Client: The target is a DUF4878 domain-containing protein from Fusobacterium, with this sequence: MKKIFILMILGIFLTSCSNIGKREEITLKEKESLIVLIEDIKNNLQKGETELLEKTLIPSIRNNFAKDEIQNINFSKVNIFNSKPKFLGERATNIVGFNVQSSTIYYEVEYQLKNEEWKIVKFKERRR

The starting binder is a nanobody: QVQLVESGGGSVQAGGSLRLSCAASGSTSSIYVVGWFRQAPGKEREGVAALKIIKGKTYYADSVKGRFTVSLDNAKNTVYLQMNSLKPEDTALYYCAARRRSSRLNFDFYAFDYWGQGTQVTVSA

In silico complex, binder last:
Amino acid sequence: MKKIFILMILGIFLTSCSNIGKREEITLKEKESLIVLIEDIKNNLQKGETELLEKTLIPSIRNNFAKDEIQNINFSKVNIFNSKPKFLGERATNIVGFNVQSSTIYYEVEYQLKNEEWKIVKFKERRR
Amino acid sequence: QVQLVESGGGSVQAGGSLRLSCAASGSTSSIYVVGWFRQAPGKEREGVAALKIIKGKTYYADSVKGRFTVSLDNAKNTVYLQMNSLKPEDTALYYCAARRRSSRLNFDFYAFDYWGQGTQVTVSA
Repeated sequence: MKKIFILMILGIFLTSCSNIGKREEITLKEKESLIVLIEDIKNNLQKGETELLEKTLIPSIRNNFAKDEIQNINFSKVNIFNSKPKFLGERATNIVGFNVQSSTIYYEVEYQLKNEEWKIVKFKERRR
Repeated sequence: QVQLVESGGGSVQAGGSLRLSCAASGSTSSIYVVGWFRQAPGKEREGVAALKIIKGKTYYADSVKGRFTVSLDNAKNTVYLQMNSLKPEDTALYYCAARRRSSRLNFDFYAFDYWGQGTQVTVSA
């Protein structure tokens, strides 16, 4: 009984299908793809390459402004840190810190899984 | 310290036009961006339009692009929002906001330093 139950649970995880839209759970592979994306963005920024970050931003007045500001920053001189994402269905959030000289600025970042790709919905400074 | 005073709000029928004004006073020489925001009852505040003071670059929410125009009169320290082809969904309290130039990284569009008290815009069907 318990052995059969455990195998059925494992089978469910191994065969889980993506339901596009407002799924309450996403796969481990989908979660890991966000972690990989964040590291790829950080690595590209440290090489002075902003294109991956810019392509990851969902178009909006907020993100279009951010895109222009990003292009004016030399990220090779910026230390970038991130918290582990917290997932809620097809959305995720984390904290990203940018250390420049002696000061660190933190942003709360919101992500959304859209069409099998993670996108940045918005980010906002944690000043207060 | 910077003071922002909005004016030009009111009631108008759908399809009509209004022009909002944002008069700035005080220590305005450090202002880098002026933005217009709006908030309808029970909704989150949203960005509508913005203008970078020196270069004149403008930004618009998709919902207002082509209908609204932000502009600057440097002589009067005043920013305008021309709102054409108004719709009932444009009904909101409209805020002017200003951001100072800073040496900090500043990706957050909503990180504005000064806010006006708002002016009501009501668009009837």

How does it sit on the target?

Consultant: It lies across a helical stretch and the neighbouring strands. The structures here are computed, as is every effect, which comes from comparing modelled interfaces rather than from measurement. Numbering runs sequentially along each chain, with no antibody scheme.

On the helical side, target Phe65 is surrounded by binder Val33, Lys52, Tyr59, Arg99 and Phe109. Target Asp68 pairs with binder Lys57 and Tyr59, and target Glu69 with binder Tyr32 and Lys52. In the binder's CDR3, Leu105 and Phe107 rest on a hydrophobic patch around target Phe98, while Arg104 and Asp108 form salt bridges with target Glu125 and Arg62, respectively.

Client: What does N106R do in the first round?

Consultant: Predicted binding is improved. Binder Asn106, in CDR3, only grazes target Glu69 and Tyr107, whereas the longer, positive arginine makes a salt bridge with target Glu125. Binder Arg104 gives up its own bridge to that glutamate and no longer sits close to the like charge of target Arg127. Position 106 may simply be the better place from which to reach Glu125. This design becomes the baseline, the best so far, on which further mutations are made.

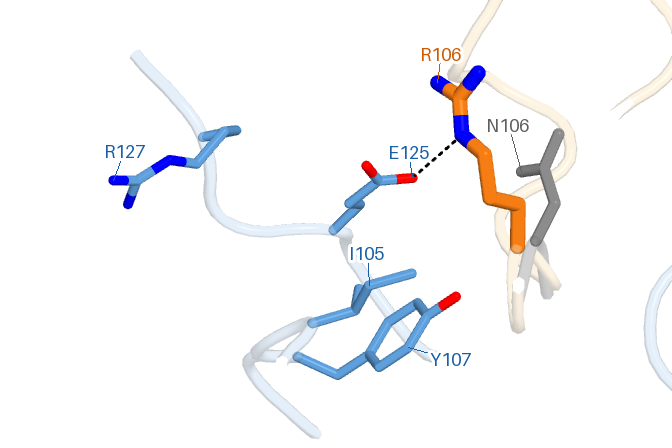
N106R with target Ile105, Tyr107, Glu125 and Arg127, showing the old side chain in gray, the new one in orange and the target's residues in blue. In every panel, a dashed line is a polar contact in that particular model; the discussion ignores those that don't recur across predictions.

Client: How does D108N, in the same loop, compare?

Consultant: It is predicted to weaken binding, so Asp108 stays. The aspartate has a salt bridge to target Arg62 and a hydrogen bond to the backbone of target Glu125. Asparagine loses both and lies against target Tyr107 and Phe123 instead. Since the side chains are nearly the same size, the negative charge is probably what matters.

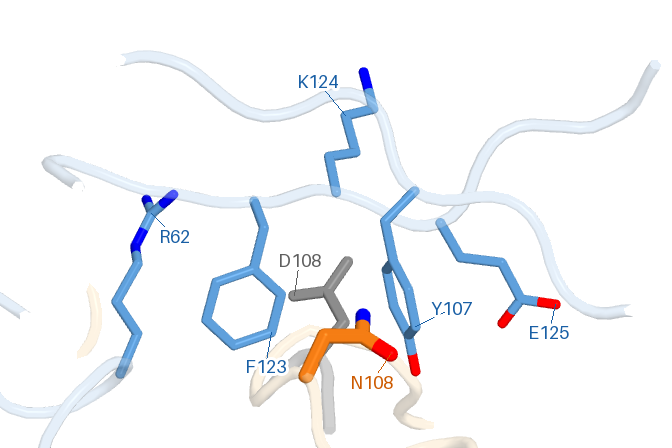
D108N with target Arg62, Tyr107, Phe123, Lys124 and Glu125.

Client: What about Y59V in CDR2?

Consultant: Predicted affinity is far lower, and the mutation is dropped. Binder Tyr59 spans target Ile61, Asn64, Phe65 and Asp68, and hydrogen-bonds to that aspartate. Valine reaches only Ile61. Binder Lys52 and Lys57 pick up contacts with Asp68, but these apparently cannot replace a broad ring with a polar tip lying along the helix.

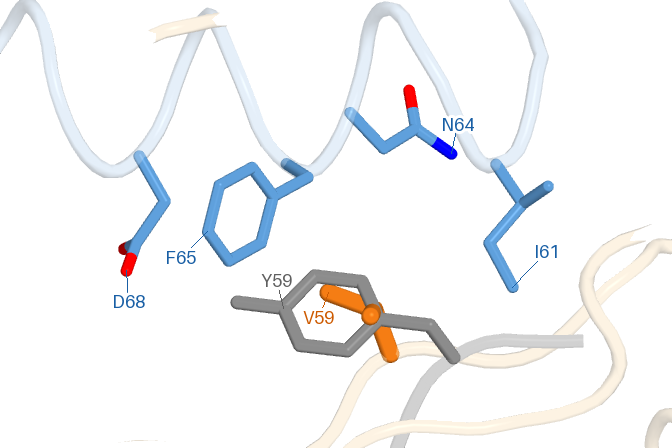
Y59V with target Ile61, Asn64, Phe65 and Asp68.

Client: And R106F?

Consultant: That variant is predicted to bind worse than the baseline. Phenylalanine touches target Phe65, but the salt bridge to target Glu125 is gone, and binder Arg99 loses its own contact with Phe65. The ring seems to trade a useful charge pair for packing on a residue that is already well covered. Arg106 remains.

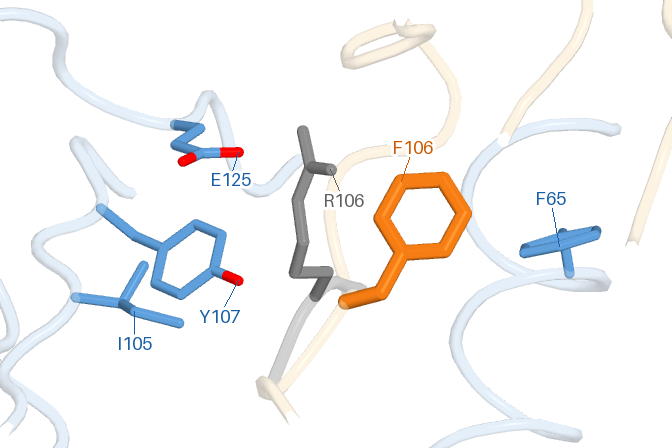
R106F with target Phe65, Ile105, Tyr107 and Glu125.

Client: What happens with R104N?

Consultant: Predicted binding is essentially unchanged. In the baseline, binder Arg104 only brushes target Ser103 and Ile105, and asparagine settles against target Ile73. With binder Arg106 now pairing with target Glu125, the charge at 104 appears dispensable. There is no clear gain, though, so the mutation is not carried forward.

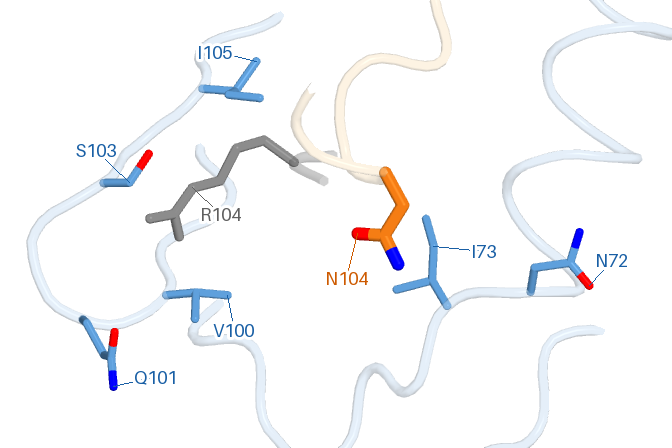
R104N with target Asn72, Ile73, Val100, Gln101, Ser103 and Ile105.

Client: How does Y32G, in CDR1, fare?

Consultant: It reduces predicted binding. Binder Tyr32 leans on target Glu69 and hydrogen-bonds to it, while glycine has no side chain and keeps no lasting contact. Binder Phe107 also loses touch with target Ile73. The missing interaction with Glu69 is the likeliest cause, perhaps along with a more flexible loop. The baseline keeps its tyrosine.

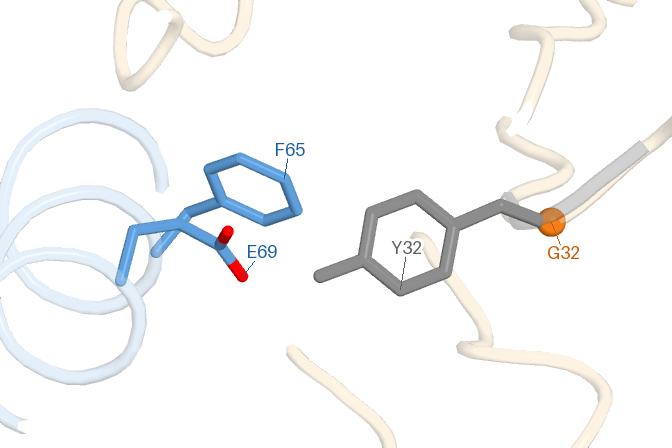
Y32G with target Phe65 and Glu69.

Client: What is the result for D108G?

Consultant: It is predicted to weaken binding greatly and is set aside. The variant cannot be placed reliably on the target, so its contacts are unknown. Glycine removes the carboxylate that engages target Arg62 and may also loosen CDR3, which could explain why it fares worse than asparagine.

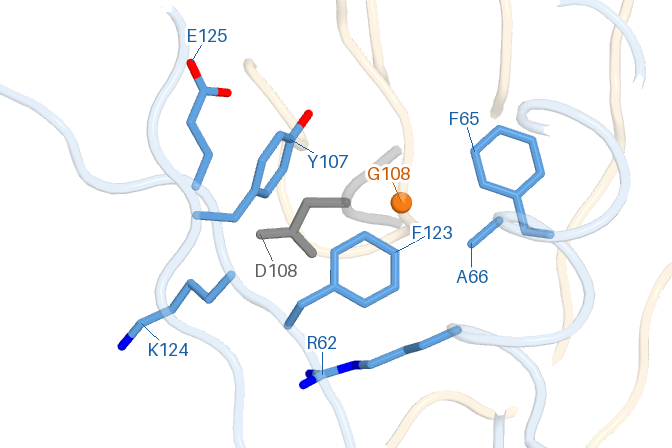
D108G with target Arg62, Phe65, Ala66, Tyr107, Phe123, Lys124 and Glu125.

Client: Where does L105N come out?

Consultant: Far below the baseline in predicted affinity. Binder Leu105 nestles against target Ile73, Val78 and Phe98. Asparagine preserves the backbone hydrogen bond to target Tyr107 and the contact with Ile73, but loses Val78 and Phe98. A polar amide is presumably a poor match for this greasy surface, so the leucine is retained.

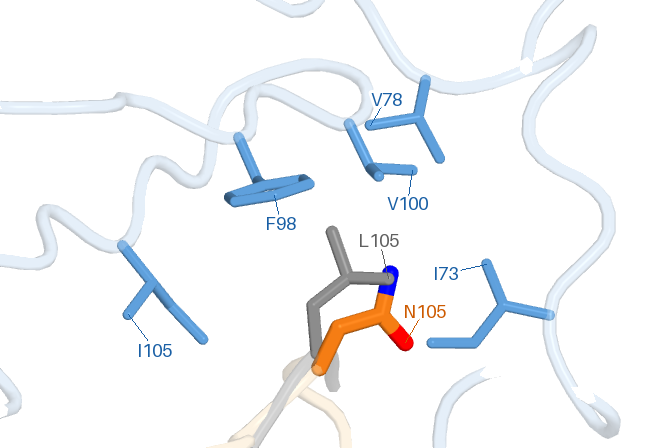
L105N with target Ile73, Val78, Phe98, Val100 and Ile105.

Client: This round's mutation is F109W. What does it do?

Consultant: Predicted binding is sharply reduced, and the baseline stands. Tryptophan meets target Ile61, Arg62 and Phe65 just as phenylalanine does, and binder Asp108 gains a contact with target Tyr107. The contacts alone don't explain the drop. One possibility is that the larger ring system fits awkwardly against the helix.

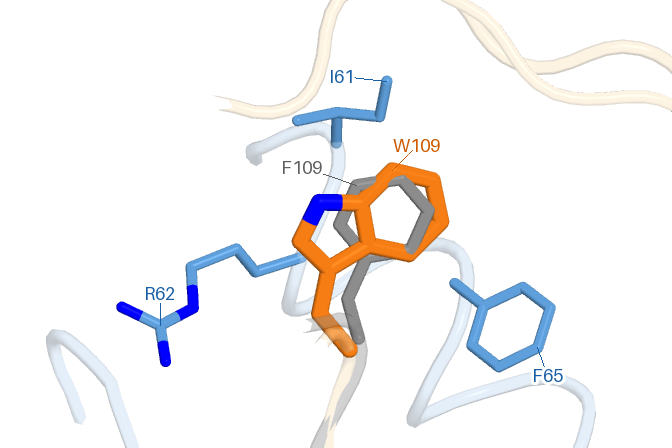
F109W with target Ile61, Arg62 and Phe65.

Client: How about R106M?

Consultant: Predicted affinity is lower, so arginine stays. Methionine is long and flexible but uncharged: it loses the bridge to target Glu125 and merely skims target Glu69 and Tyr107. Binder Leu105 also shifts from target Val78 to Val100, as it does with R106F. Together, these rounds suggest that arginine helps through its charge more than its bulk.

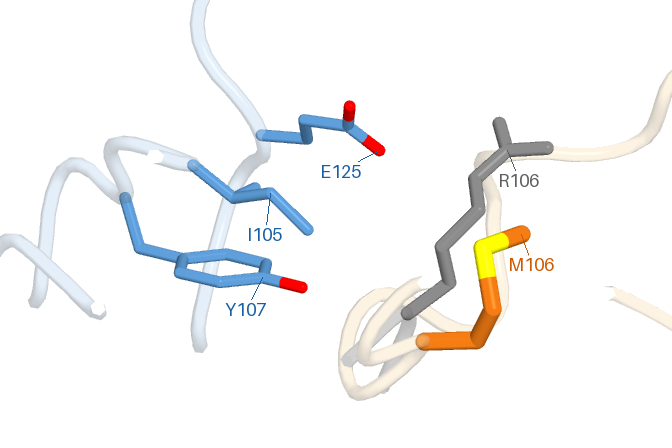
R106M with target Ile105, Tyr107 and Glu125.

Client: What comes of F109L?

Consultant: It is predicted to strengthen binding and joins N106R in the baseline. Leucine keeps the contacts with target Ile61, Arg62 and Phe65, and binder Ala111 now rests against target Glu125. Leucine, phenylalanine and tryptophan rank in reverse order of size, so a smaller hydrophobic side chain may let this part of CDR3 sit more snugly.

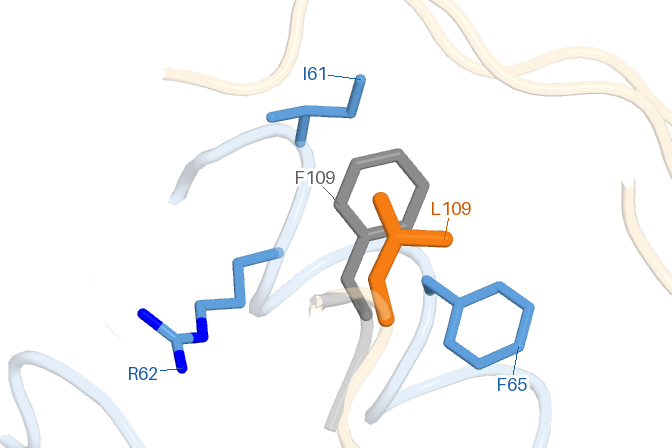
F109L with target Ile61, Arg62 and Phe65.

Client: And I54S, in CDR2?

Consultant: This design is predicted to bind better and becomes the baseline. Neither isoleucine nor serine at binder position 54 makes a persistent contact with the target, so the contacts offer no explanation. An indirect effect on the shape of CDR2 is conceivable, but that is conjecture.

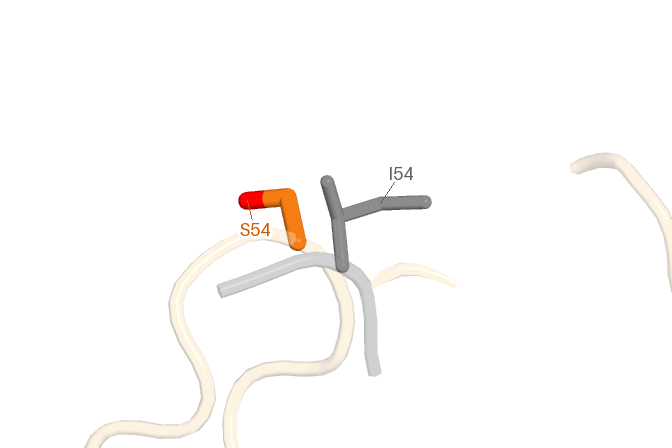
I54S, with no target residue near enough to be drawn.

Client: What does F107L change?

Consultant: It lowers predicted affinity and is not kept. Binder Phe107 fits among target Ala66, Glu69, Ile70, Phe98, Tyr107 and Phe123, touching both helix and strands. Leucine holds the backbone hydrogen bond to target Tyr107 but no longer reaches Ala66 or Phe123. This pocket seems to need the full aromatic ring to fill it.

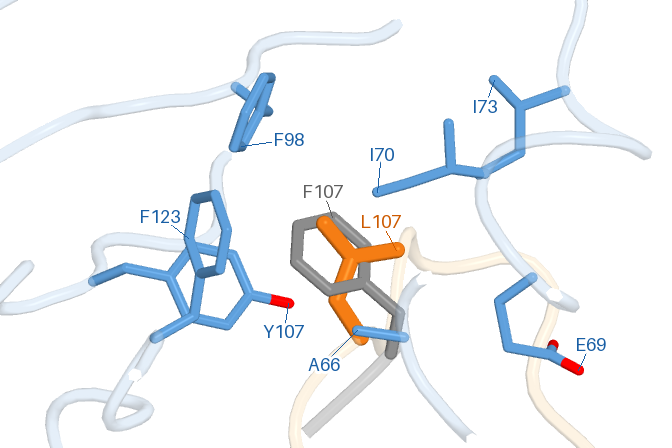
F107L with target Ala66, Glu69, Ile70, Ile73, Phe98, Tyr107 and Phe123.

Client: How does S103A turn out?

Consultant: Predicted binding is reduced, so serine remains. Binder Ser103, in CDR3, has only a glancing contact with target Ile105, and alanine has no stable one. Binder Arg106 is also no longer near the like charge of target Arg127, which should if anything help. The contacts therefore don't account for the result, although the serine hydroxyl might support the loop's shape.

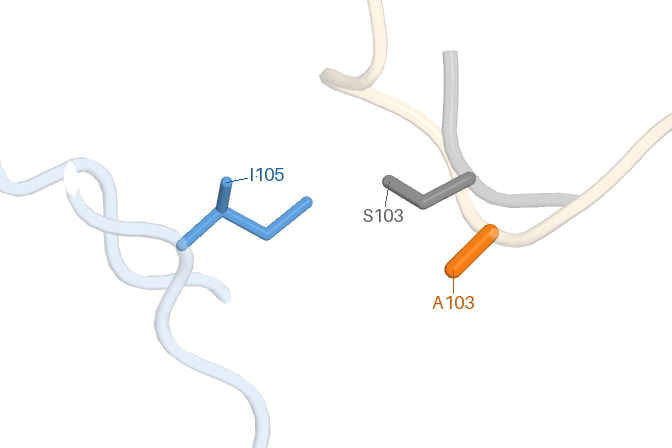
S103A with target Ile105.

Client: What about L105F?

Consultant: The variant is predicted to bind worse, and leucine stays. Phenylalanine keeps target Ile73, Val78 and Phe98 and adds Val100, but the backbone hydrogen bond to target Tyr107 disappears. Binder Arg104 gains one to the backbone of target Thr104, evidently without making up the difference. The bigger ring may push the loop out of register. Taken with L105N, this suggests that the position needs both hydrophobic packing and its backbone bond.

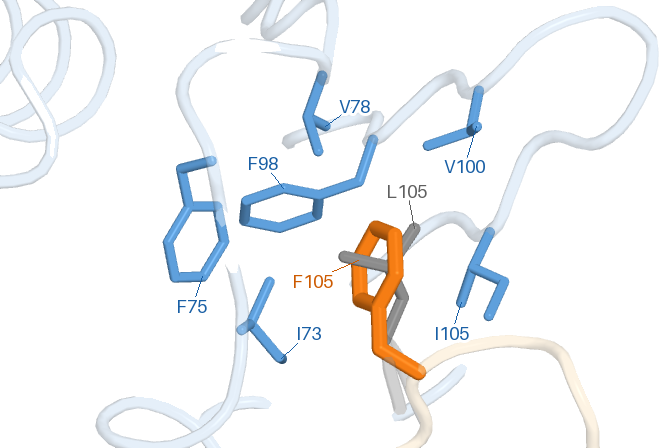
L105F with target Ile73, Phe75, Val78, Phe98, Val100 and Ile105.

Client: And D108K?

Consultant: Predicted affinity falls steeply, so the mutation is rejected. No trustworthy binding arrangement emerges from which to read new contacts. In the baseline arrangement, lysine would put a positive charge near target Arg62, where aspartate forms a salt bridge, and it could not accept the hydrogen bond from the backbone of target Glu125. Every replacement tried here points to a need for the carboxylate.

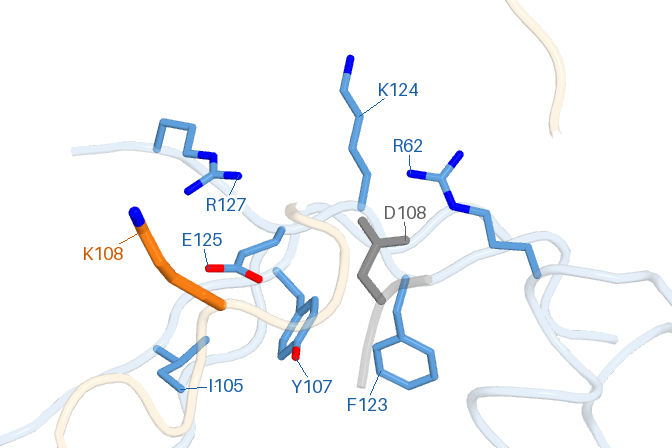
D108K laid onto the earlier design's pose, with target Arg62, Ile105, Tyr107, Phe123, Lys124, Glu125 and Arg127.

Client: Which design is best overall?

Consultant: The one carrying N106R, F109L and I54S. It is predicted to bind far better than the starting design, and its interface is modelled with confidence. Its sequence is: QVQLVESGGGSVQAGGSLRLSCAASGSTSSIYVVGWFRQAPGKEREGVAALKISKGKTYYADSVKGRFTVSLDNAKNTVYLQMNSLKPEDTALYYCAARRRSSRLRFDLYAFDYWGQGTQVTVSA

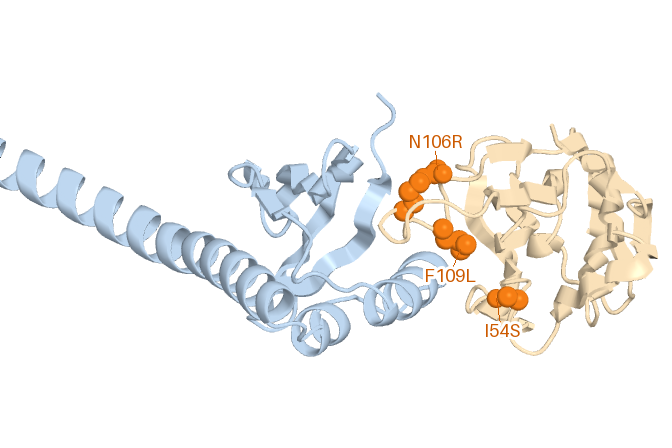
The whole final complex, with the target in pale blue, the binder in pale orange and the side chains that differ from the start as orange spheres.

Client: So what does this target want from a binder?

Consultant: The predictions favor a CDR3 that combines well-placed charges with closely sized hydrophobic side chains. That means aspartate at binder position 108, facing target Arg62 and the Glu125 backbone, and arginine at 106, facing the Glu125 side chain. It also means leucine at 105 on the patch around target Phe98, phenylalanine at 107 between helix and strands, and leucine at 109 against the helix, with the backbones of 105 and 107 hydrogen-bonded to target Tyr107.

Outside CDR3, they favor tyrosines at binder positions 32 and 59, bonded to target Glu69 and Asp68, respectively. Serine is preferred at binder positions 54 and 103 for unclear reasons, while 104 accepts either arginine or asparagine.

The largest predicted losses come from glycine or lysine at 108, valine at 59, asparagine at 105 and tryptophan at 109. Also avoid neutralizing 106 or 108, enlarging 105, or shrinking 32 or 107. On this target, fit and charge appear to count for more than added bulk.